Engineer: The target is a bacterial lysozyme, with this sequence: MTNNLTIDDAGRAFITHEEGEVLHEYKCAAGVDTIGVGHTQGVFDGEVITESQSQAFLSADLSHFEAAVNRMVTVPLNQHQFNALVSFAFNLGEGALQKSSLLKLINANVKDPAELTAHFTMWDNVNGKPNASILARRNREAALFLSN

The starting minibinder is: MSAEDERRFDELLAELAAAYNAVGLPLTEEELQRYRERGDLSPEAGYRAQLALKEKWDRMKAEGASAEEREEFFARLRRLREAMERYERFVSQ

A model of the two together, with the target as the first chain:
Amino acid sequence: MTNNLTIDDAGRAFITHEEGEVLHEYKCAAGVDTIGVGHTQGVFDGEVITESQSQAFLSADLSHFEAAVNRMVTVPLNQHQFNALVSFAFNLGEGALQKSSLLKLINANVKDPAELTAHFTMWDNVNGKPNASILARRNREAALFLSN
Amino acid sequence: MSAEDERRFDELLAELAAAYNAVGLPLTEEELQRYRERGDLSPEAGYRAQLALKEKWDRMKAEGASAEEREEFFARLRRLREAMERYERFVSQ
């Protein structure tokens, strides 16, 4: 079975909070021109945008990850679960979710909160090292996934 | 919506269209209609506009545009952003 969900306003707000939103061009840590909520495509030096443009970019940037989550998860998702997985995939990449033990547990219909949380929070590395801010994000994503 | 609100709405949309013209990206009839209905561009049209502006800027840099030409380009972009913000504030009331 294939899910057919899209990120709702709450999911975009969650991702915006986790990623941050900046309405003028800046260089990210990797030196890439960035604007809005992690948006890099077409960004140029000195660019400025509105909140509405930023959220439109986010919605479009999320469409690939929405499609990936809908395709990869073979059990029904509710909206909170969907939002959490899209946030996870947006941050880590589609390939990370695809190969994860988290995805395997979800597709096996595992419901245990402690087990699911552990498999979100193992994804806490930046450049091969544990990162407390990323760990905190994984915990918030797990909490979102487990919420009603 | 009152007749005064409709007149103000039309004025703001005209100002927005002029600001788009000033950066060389005139709005199509479909884009104008979307602004009237939704208050923004579609995601696809927004990406096309951003890419077109980047291409203009990249070309200006490659052709050795003067400091004055570069400053004018960004002044027009800021005026477009301001026109968008005025329109968005009005339609969100």
């Amino acid at each position: 079975m294939t899910n057919n969900l899209t990120i709702d306003d709450a999911g975009r707000a969650f991702i915006t909070h986790e990623e941050g939103e900046v309405l003028h061009e800046y260089k990210c840590a990797a030196g890439v021109d960035t604007i809005g909520v992690g948006h890099t495509q077409g960004v140029f030096d000195g660019e400025v945008i509105t909140e509405s443009q930023s959220q439109a970019f986010l919605s479009a940037d999320l469409s690939h990850f929405e499609a990936a989550v809908n395709r990869m998860v073979t059990v029904p998702l509710n909206q909170h679960q969907f939002n959490a997985l899209v946030s996870f995939a947006f941050n880590l990449g589609e390939g990370a979710l695809q190969k994860s033990s988290l995805l395997k547990l979800i597709n096996a219909n595992v419901k245990d909160p402690a087990e699911l949380t552990a498999h979100f929070t193992m994804w806490d590395n930046v450049n091969g090292k544990p990162n407390a801010s990323i760990l905190a994000r994984r915990n918030r994503e797990a909490a979102l996934f487990l919420s009603n | 919506m009152s007749a005064e609100d409709e007149r103000r709405f039309d004025e703001l949309l005209a100002e927005l269209a002029a600001a788009y013209n000033a950066v060389g990206l005139p709005l199509t009839e479909e884009e104008l209609q979307r602004y009237r209905e939704r208050g923004d561009l579609s995601p696809e049209a927004g990406y096309r506009a951003q890419l077109a502006l980047k291409e203009k800027w990249d070309r200006m840099k490659a052709e050795g545009a003067s400091a004055e030409e570069r400053e004018e380009f960004f002044a027009r972009l800021r005026r477009l952003r301001e026109a968008m913000e005025r329109y968005e504030r009005f339609v969100s009331q």

Analyst: Every structure and binding outcome here is a computer prediction, and none is measured.

Engineer: In the first step, does the binder attach better after Y47R+Q50M?

Analyst: No, it is predicted to attach far less well. On the binder's third helix, Y47 lies against target H39, F57 and A60 and hydrogen-bonds to D61, while Q50 hydrogen-bonds to target H39 and E47. Arginine removes the ring and methionine lacks glutamine's amide, but the variant has no reliable placement, and neither mutation can be blamed alone.

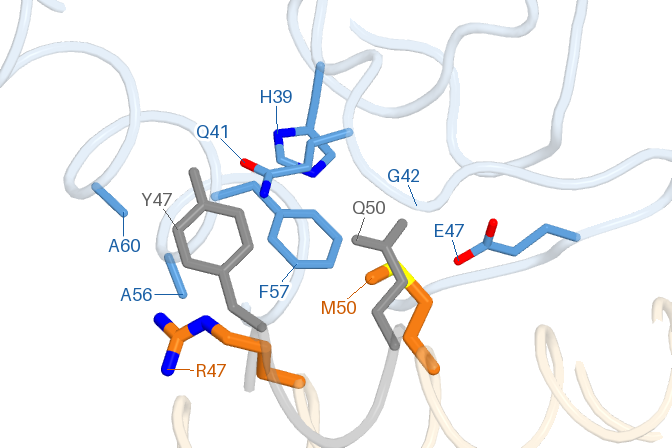
Binder Y47R+Q50M near target H39, E47 and F57, with old side chains gray, new ones orange and target residues blue. Only one of the repeated predictions is pictured each time, with dashes for its possible hydrogen bonds; the text goes by what most predictions agree on, which may be fewer bonds.

Engineer: Tell me whether Y47F+E88L affects binding.

Analyst: It seems to: predicted binding weakens sharply. Phenylalanine drops the hydroxyl that can bond to target D61, and leucine cannot make the hydrogen bonds that E88, on the binder's fourth helix, forms with target T50 and S52. Either loss could matter, and the new contacts are uncertain.

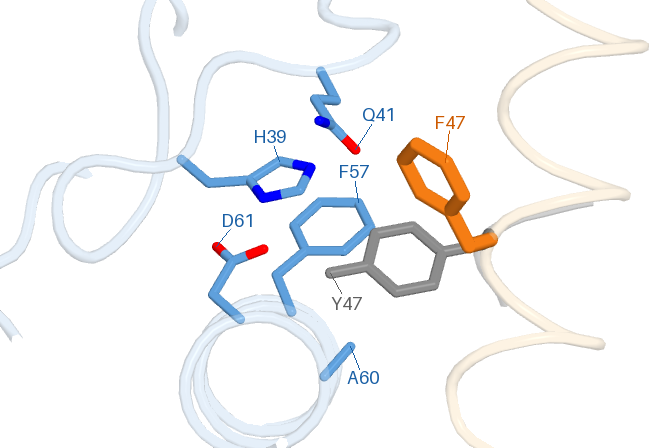
Binder Y47F near target H39, F57, A60 and D61.

Engineer: Say what F74Y+R81A does to the interaction.

Analyst: It greatly loosens the modelled interaction, leaving no dependable arrangement. On the fourth helix, F74 rests on target loop residues F44, D45 and G46, while R81 lies along target V48 and I49 and hydrogen-bonds to the I49 backbone. The added hydroxyl may fit poorly, or alanine may leave too much of the loop uncovered.

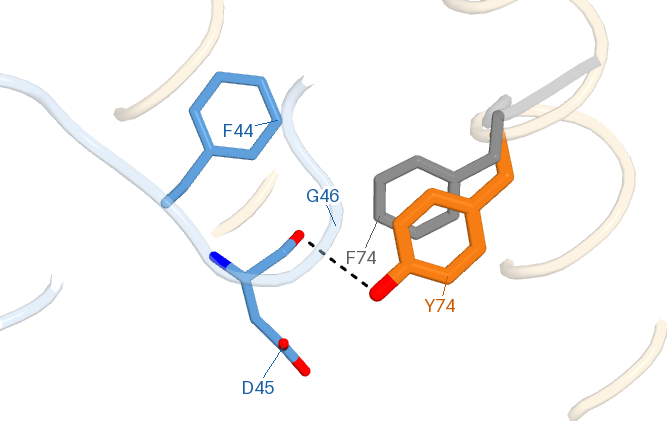
Binder F74Y beside target F44, D45 and G46.

Engineer: Any binding penalty from P43K?

Analyst: Yes, a large predicted penalty. P43, early in the third helix, only grazes target A56 and A60. A long, charged lysine may suit that small nonpolar patch less than compact proline does, though its position is unresolved.

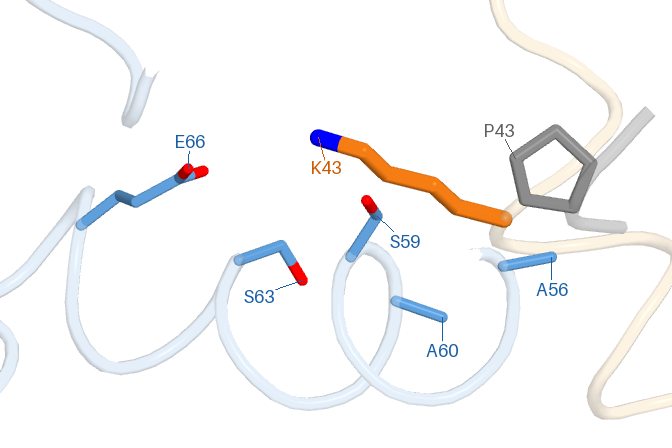
Binder P43K near target A56, S59 and A60.

Engineer: Does the binder attach better after Y47F+K54A?

Analyst: No, it is expected to attach much less well, with no clear docking position. Besides losing the tyrosine hydroxyl, the third helix loses the long lysine chain that lies across target G42, V43 and F44. This step cannot separate the two effects.

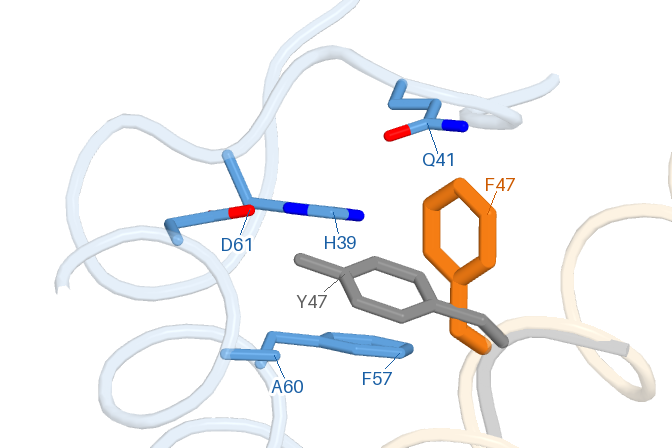
Binder Y47F, overlaid on the reference pose, near target H39, F57 and D61.

Engineer: Does E31K affect binding?

Analyst: It seems to: computed binding weakens greatly, and the binder's placement becomes uncertain. E31 sits on the second helix and has no lasting contact with the target. The mutation reverses a charge, but the contacts do not explain the result.

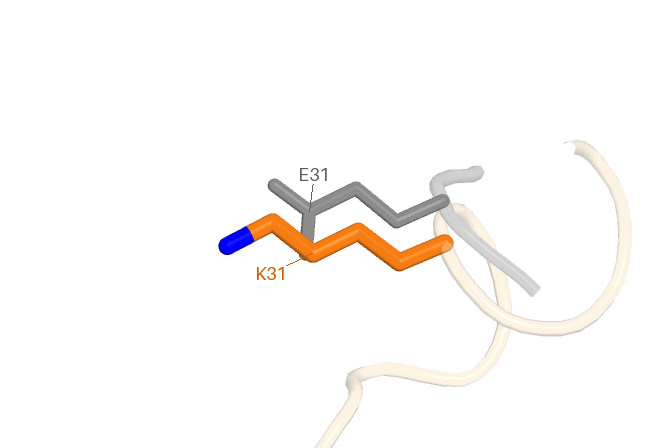
Binder E31K, with no target residue close enough to show.

Engineer: What does K54M+E88R do to the interaction?

Analyst: It loosens the predicted interaction severely. Methionine keeps a long chain where K54 meets target G42, V43 and F44, but removes the charge. Arginine puts a hydrogen-bond donor where E88 accepts bonds from target T50 and S52. Without a trustworthy structure, either remains a possible cause.

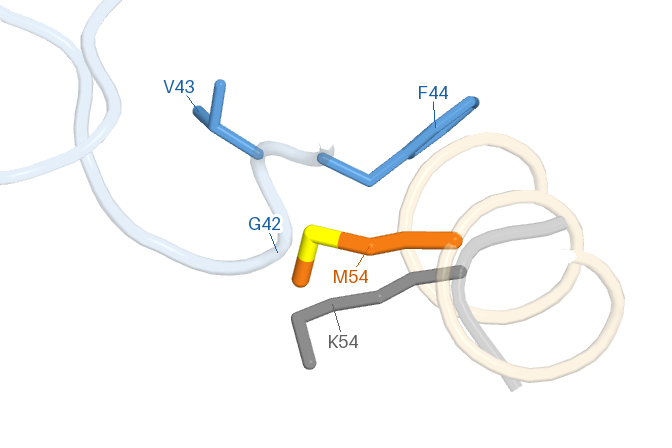
Binder K54M, overlaid on the reference pose, beside target G42, V43 and F44.

Engineer: Any penalty from K54G alone?

Analyst: Yes, a heavy one in the prediction, with no settled binding position. Glycine has no side chain to cover target G42, V43 and F44, and it also tends to destabilize helices. Lost packing and a floppier third helix are both plausible.

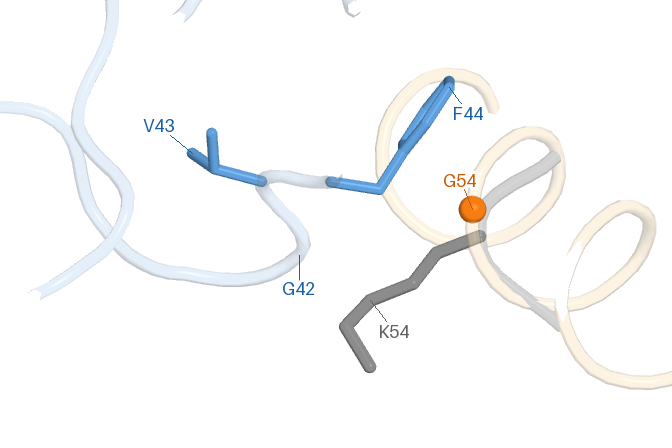
Binder K54G, overlaid on the reference pose, beside target G42, V43 and F44.

Engineer: Does L53M make the binder attach better?

Analyst: No, it is predicted to attach less well. L53, on the third helix, presses against target F44. Methionine is also hydrophobic, so leucine's branched, less flexible shape may be what suits that ring, although the variant cannot be placed reliably.

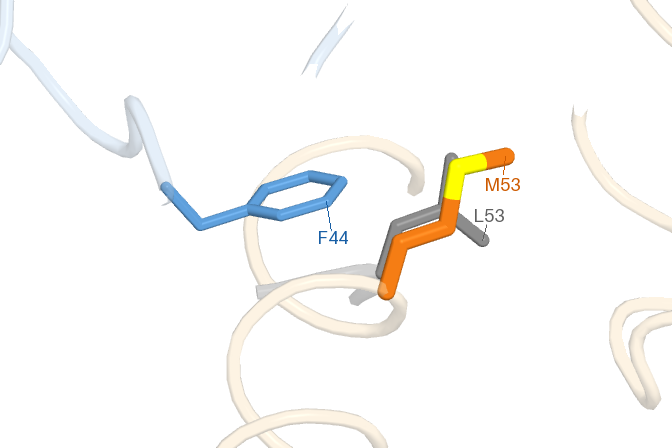
Binder L53M beside target F44.

Engineer: Tell me whether E85I+E88Q affects binding.

Analyst: It seems to: modelled binding becomes far weaker. Both fourth-helix glutamates touch target T50, and E88 hydrogen-bonds to target T50 and S52. Glutamine can still form hydrogen bonds, so lost negative charge or isoleucine's branched bulk may matter. The new contacts are too uncertain to decide, and the starting design remains the reference.

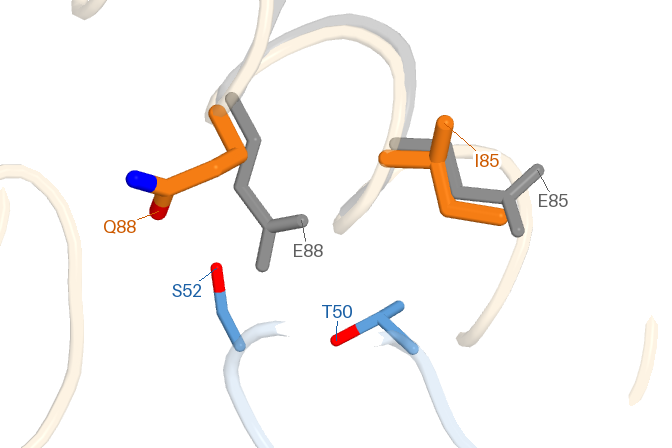
Binder E85I+E88Q, overlaid on the reference pose, near target T50 and S52.

Engineer: Say what E82D does to the interaction.

Analyst: It tightens the predicted interaction, and this variant becomes the reference. The fourth-helix side chain gets shorter and keeps its charge. Neither version touches the target consistently, so the contacts offer no explanation.

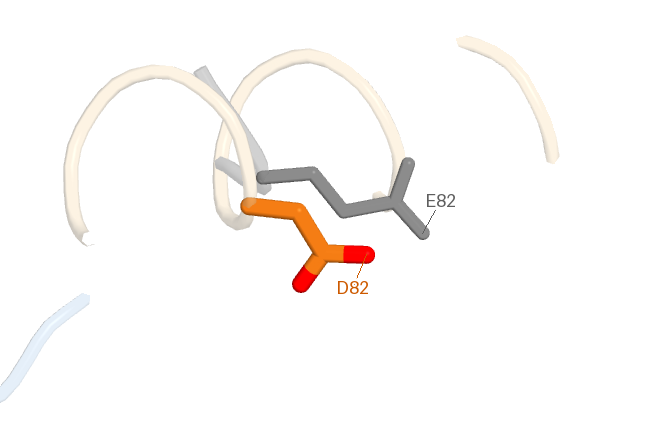
Binder E82D, with no target residue close enough to show.

Engineer: Any binding penalty from G46A+S92R?

Analyst: None; it's a large predicted bonus, and both mutations join the reference. Neither original residue has a steady target contact. Now A46, on the third helix, brushes target A56 and F57, and R92, on the fourth, just reaches target S52. Binder P43 also settles against target S59. Alanine may stiffen the helix while adding a little nonpolar surface, but neither mutation can take the credit alone.

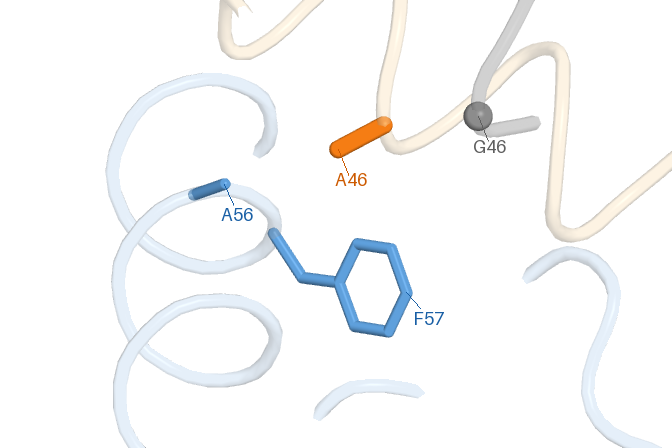
Binder G46A beside target A56 and F57.

Engineer: Does the binder attach better after W57R?

Analyst: No, it is expected to attach about as before, so the reference keeps W57. This third-helix tryptophan lies against target F44 and D45 and hydrogen-bonds to D45. Arginine keeps that packing and forms a salt bridge with D45. Meanwhile binder F74 trades target F44 for D45, and binder P43 loses target S59, so gains and losses may cancel.

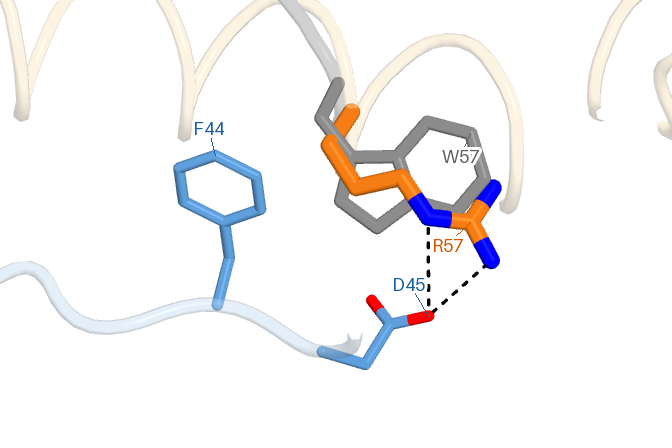
Binder W57R beside target F44 and D45.

Engineer: Does Q50T affect binding?

Analyst: It seems to: predicted binding weakens drastically, and no convincing complex emerges. Q50 fits against target G42, E47 and F57 while hydrogen-bonding to H39 and E47. Threonine is polar too, but probably too short to reach those partners.

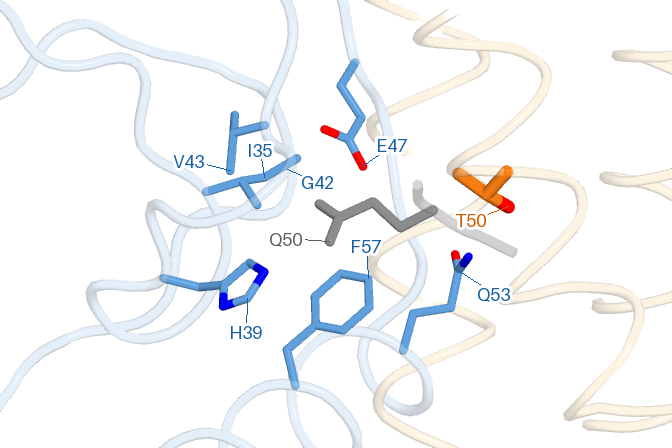
Binder Q50T, overlaid on the reference pose, near target H39, G42, E47 and F57.

Engineer: What does R81P do to the interaction?

Analyst: It loosens the computed interaction. Proline still meets target V48 and I49, as arginine does, and binder K54 gains target V43. However, binder F74, L77 and E85 lose target F44, V48 and T50, respectively. Proline lacks the backbone hydrogen that helices rely on, so it may distort the fourth helix and shift these neighbours.

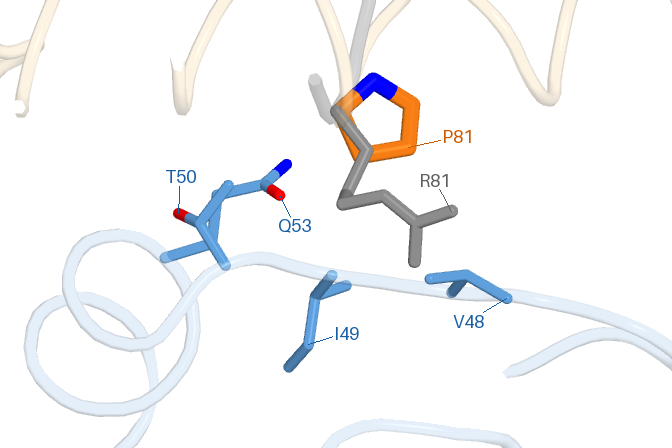
Binder R81P near target V48, I49 and T50.

Engineer: Any penalty from Y47V?

Analyst: None; it's a predicted bonus, and Y47V enters the reference. Going into this step, Y47 rests on target H39 and Q41 and hydrogen-bonds to Q41. Valine only skims target F57 and A60, but binder A46 now sits firmly against F57. The smaller side chain may let the helix seat more closely, and the tyrosine appears dispensable in this background.

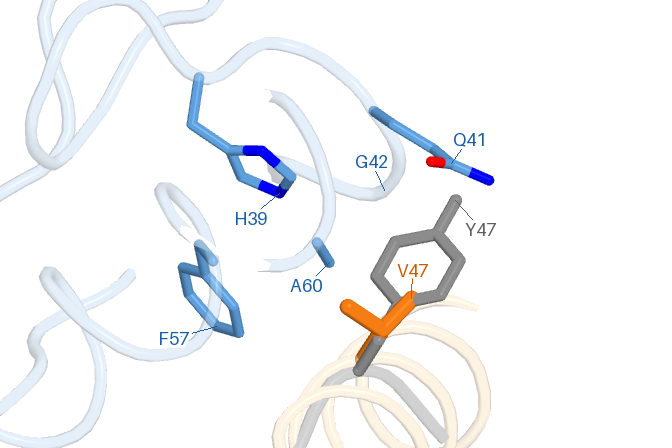
Binder Y47V near target H39, Q41, F57 and A60.

Engineer: Does the binder attach better after A46L+F73L?

Analyst: No, it is predicted to attach less well. Where A46 meets target F57, leucine meets target Q53 and A56 instead. On the fourth helix, F73 touches target F44, but its replacement makes no lasting contact. Binder P43 loses target S59 and A60, although binder K54 and F74 gain target V43 and D45, respectively. Crowding at position 46, the lost ring at 73, or both could be responsible.

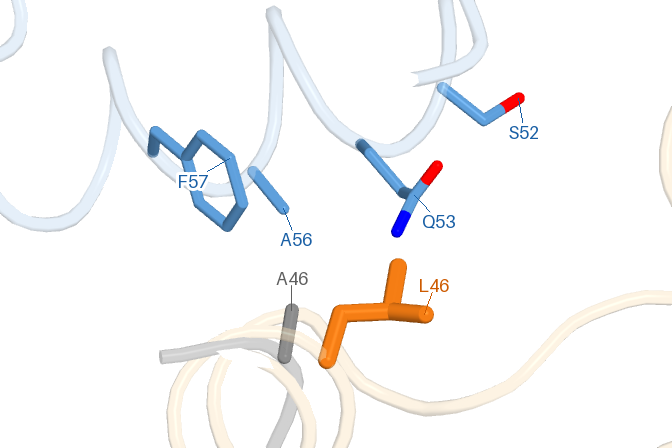
Binder A46L near target Q53, A56 and F57.

Engineer: Which design ranks best overall?

Analyst: The one carrying G46A+Y47V+E82D+S92R, which is predicted to bind far better than the start and has a confidently modelled interface.

Its sequence is: MSAEDERRFDELLAELAAAYNAVGLPLTEEELQRYRERGDLSPEAAVRAQLALKEKWDRMKAEGASAEEREEFFARLRRLRDAMERYERFVRQ

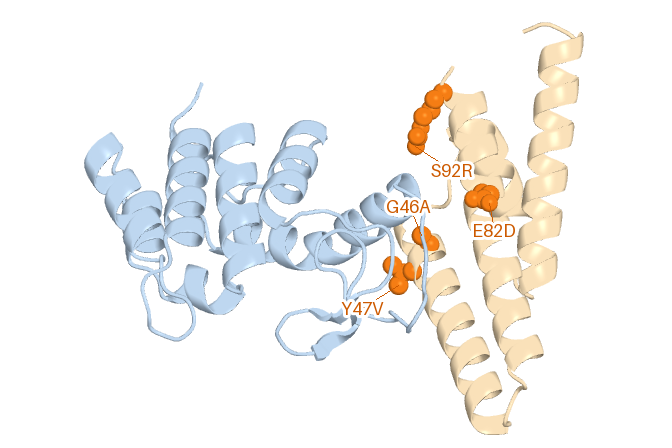
The final complex, with the target pale blue, the binder pale orange and side chains that differ from the start as orange spheres.

Engineer: What does this target want from a binder?

Analyst: The predictions favor two helices covering the target's loop from H39 to T50 and the helix that follows. Target F44 is surrounded by binder L53, W57, F73, F74, L77 and the long chain of K54, which suggests keeping aromatic and aliphatic bulk there. Binder Q50 supplies an amide long enough to reach target H39 and E47. Target D45 takes a hydrogen bond from binder W57, where arginine does about as well, and a salt bridge from binder K61.

Facing target F57, S59 and A60, the predictions favor compact, nonpolar binder residues: P43, A46 and V47. Along the fourth helix, R81, M84, E85 and E88 cover the target from V48 to Q53. Every replacement of E88 fares badly, though always alongside another mutation. Binder E31 and D82 are also favored, for reasons the contacts do not reveal.

The predictions argue against lysine at binder position 43, threonine at 50, methionine at 53, and helix-disrupting residues such as glycine at 54 or proline at 81.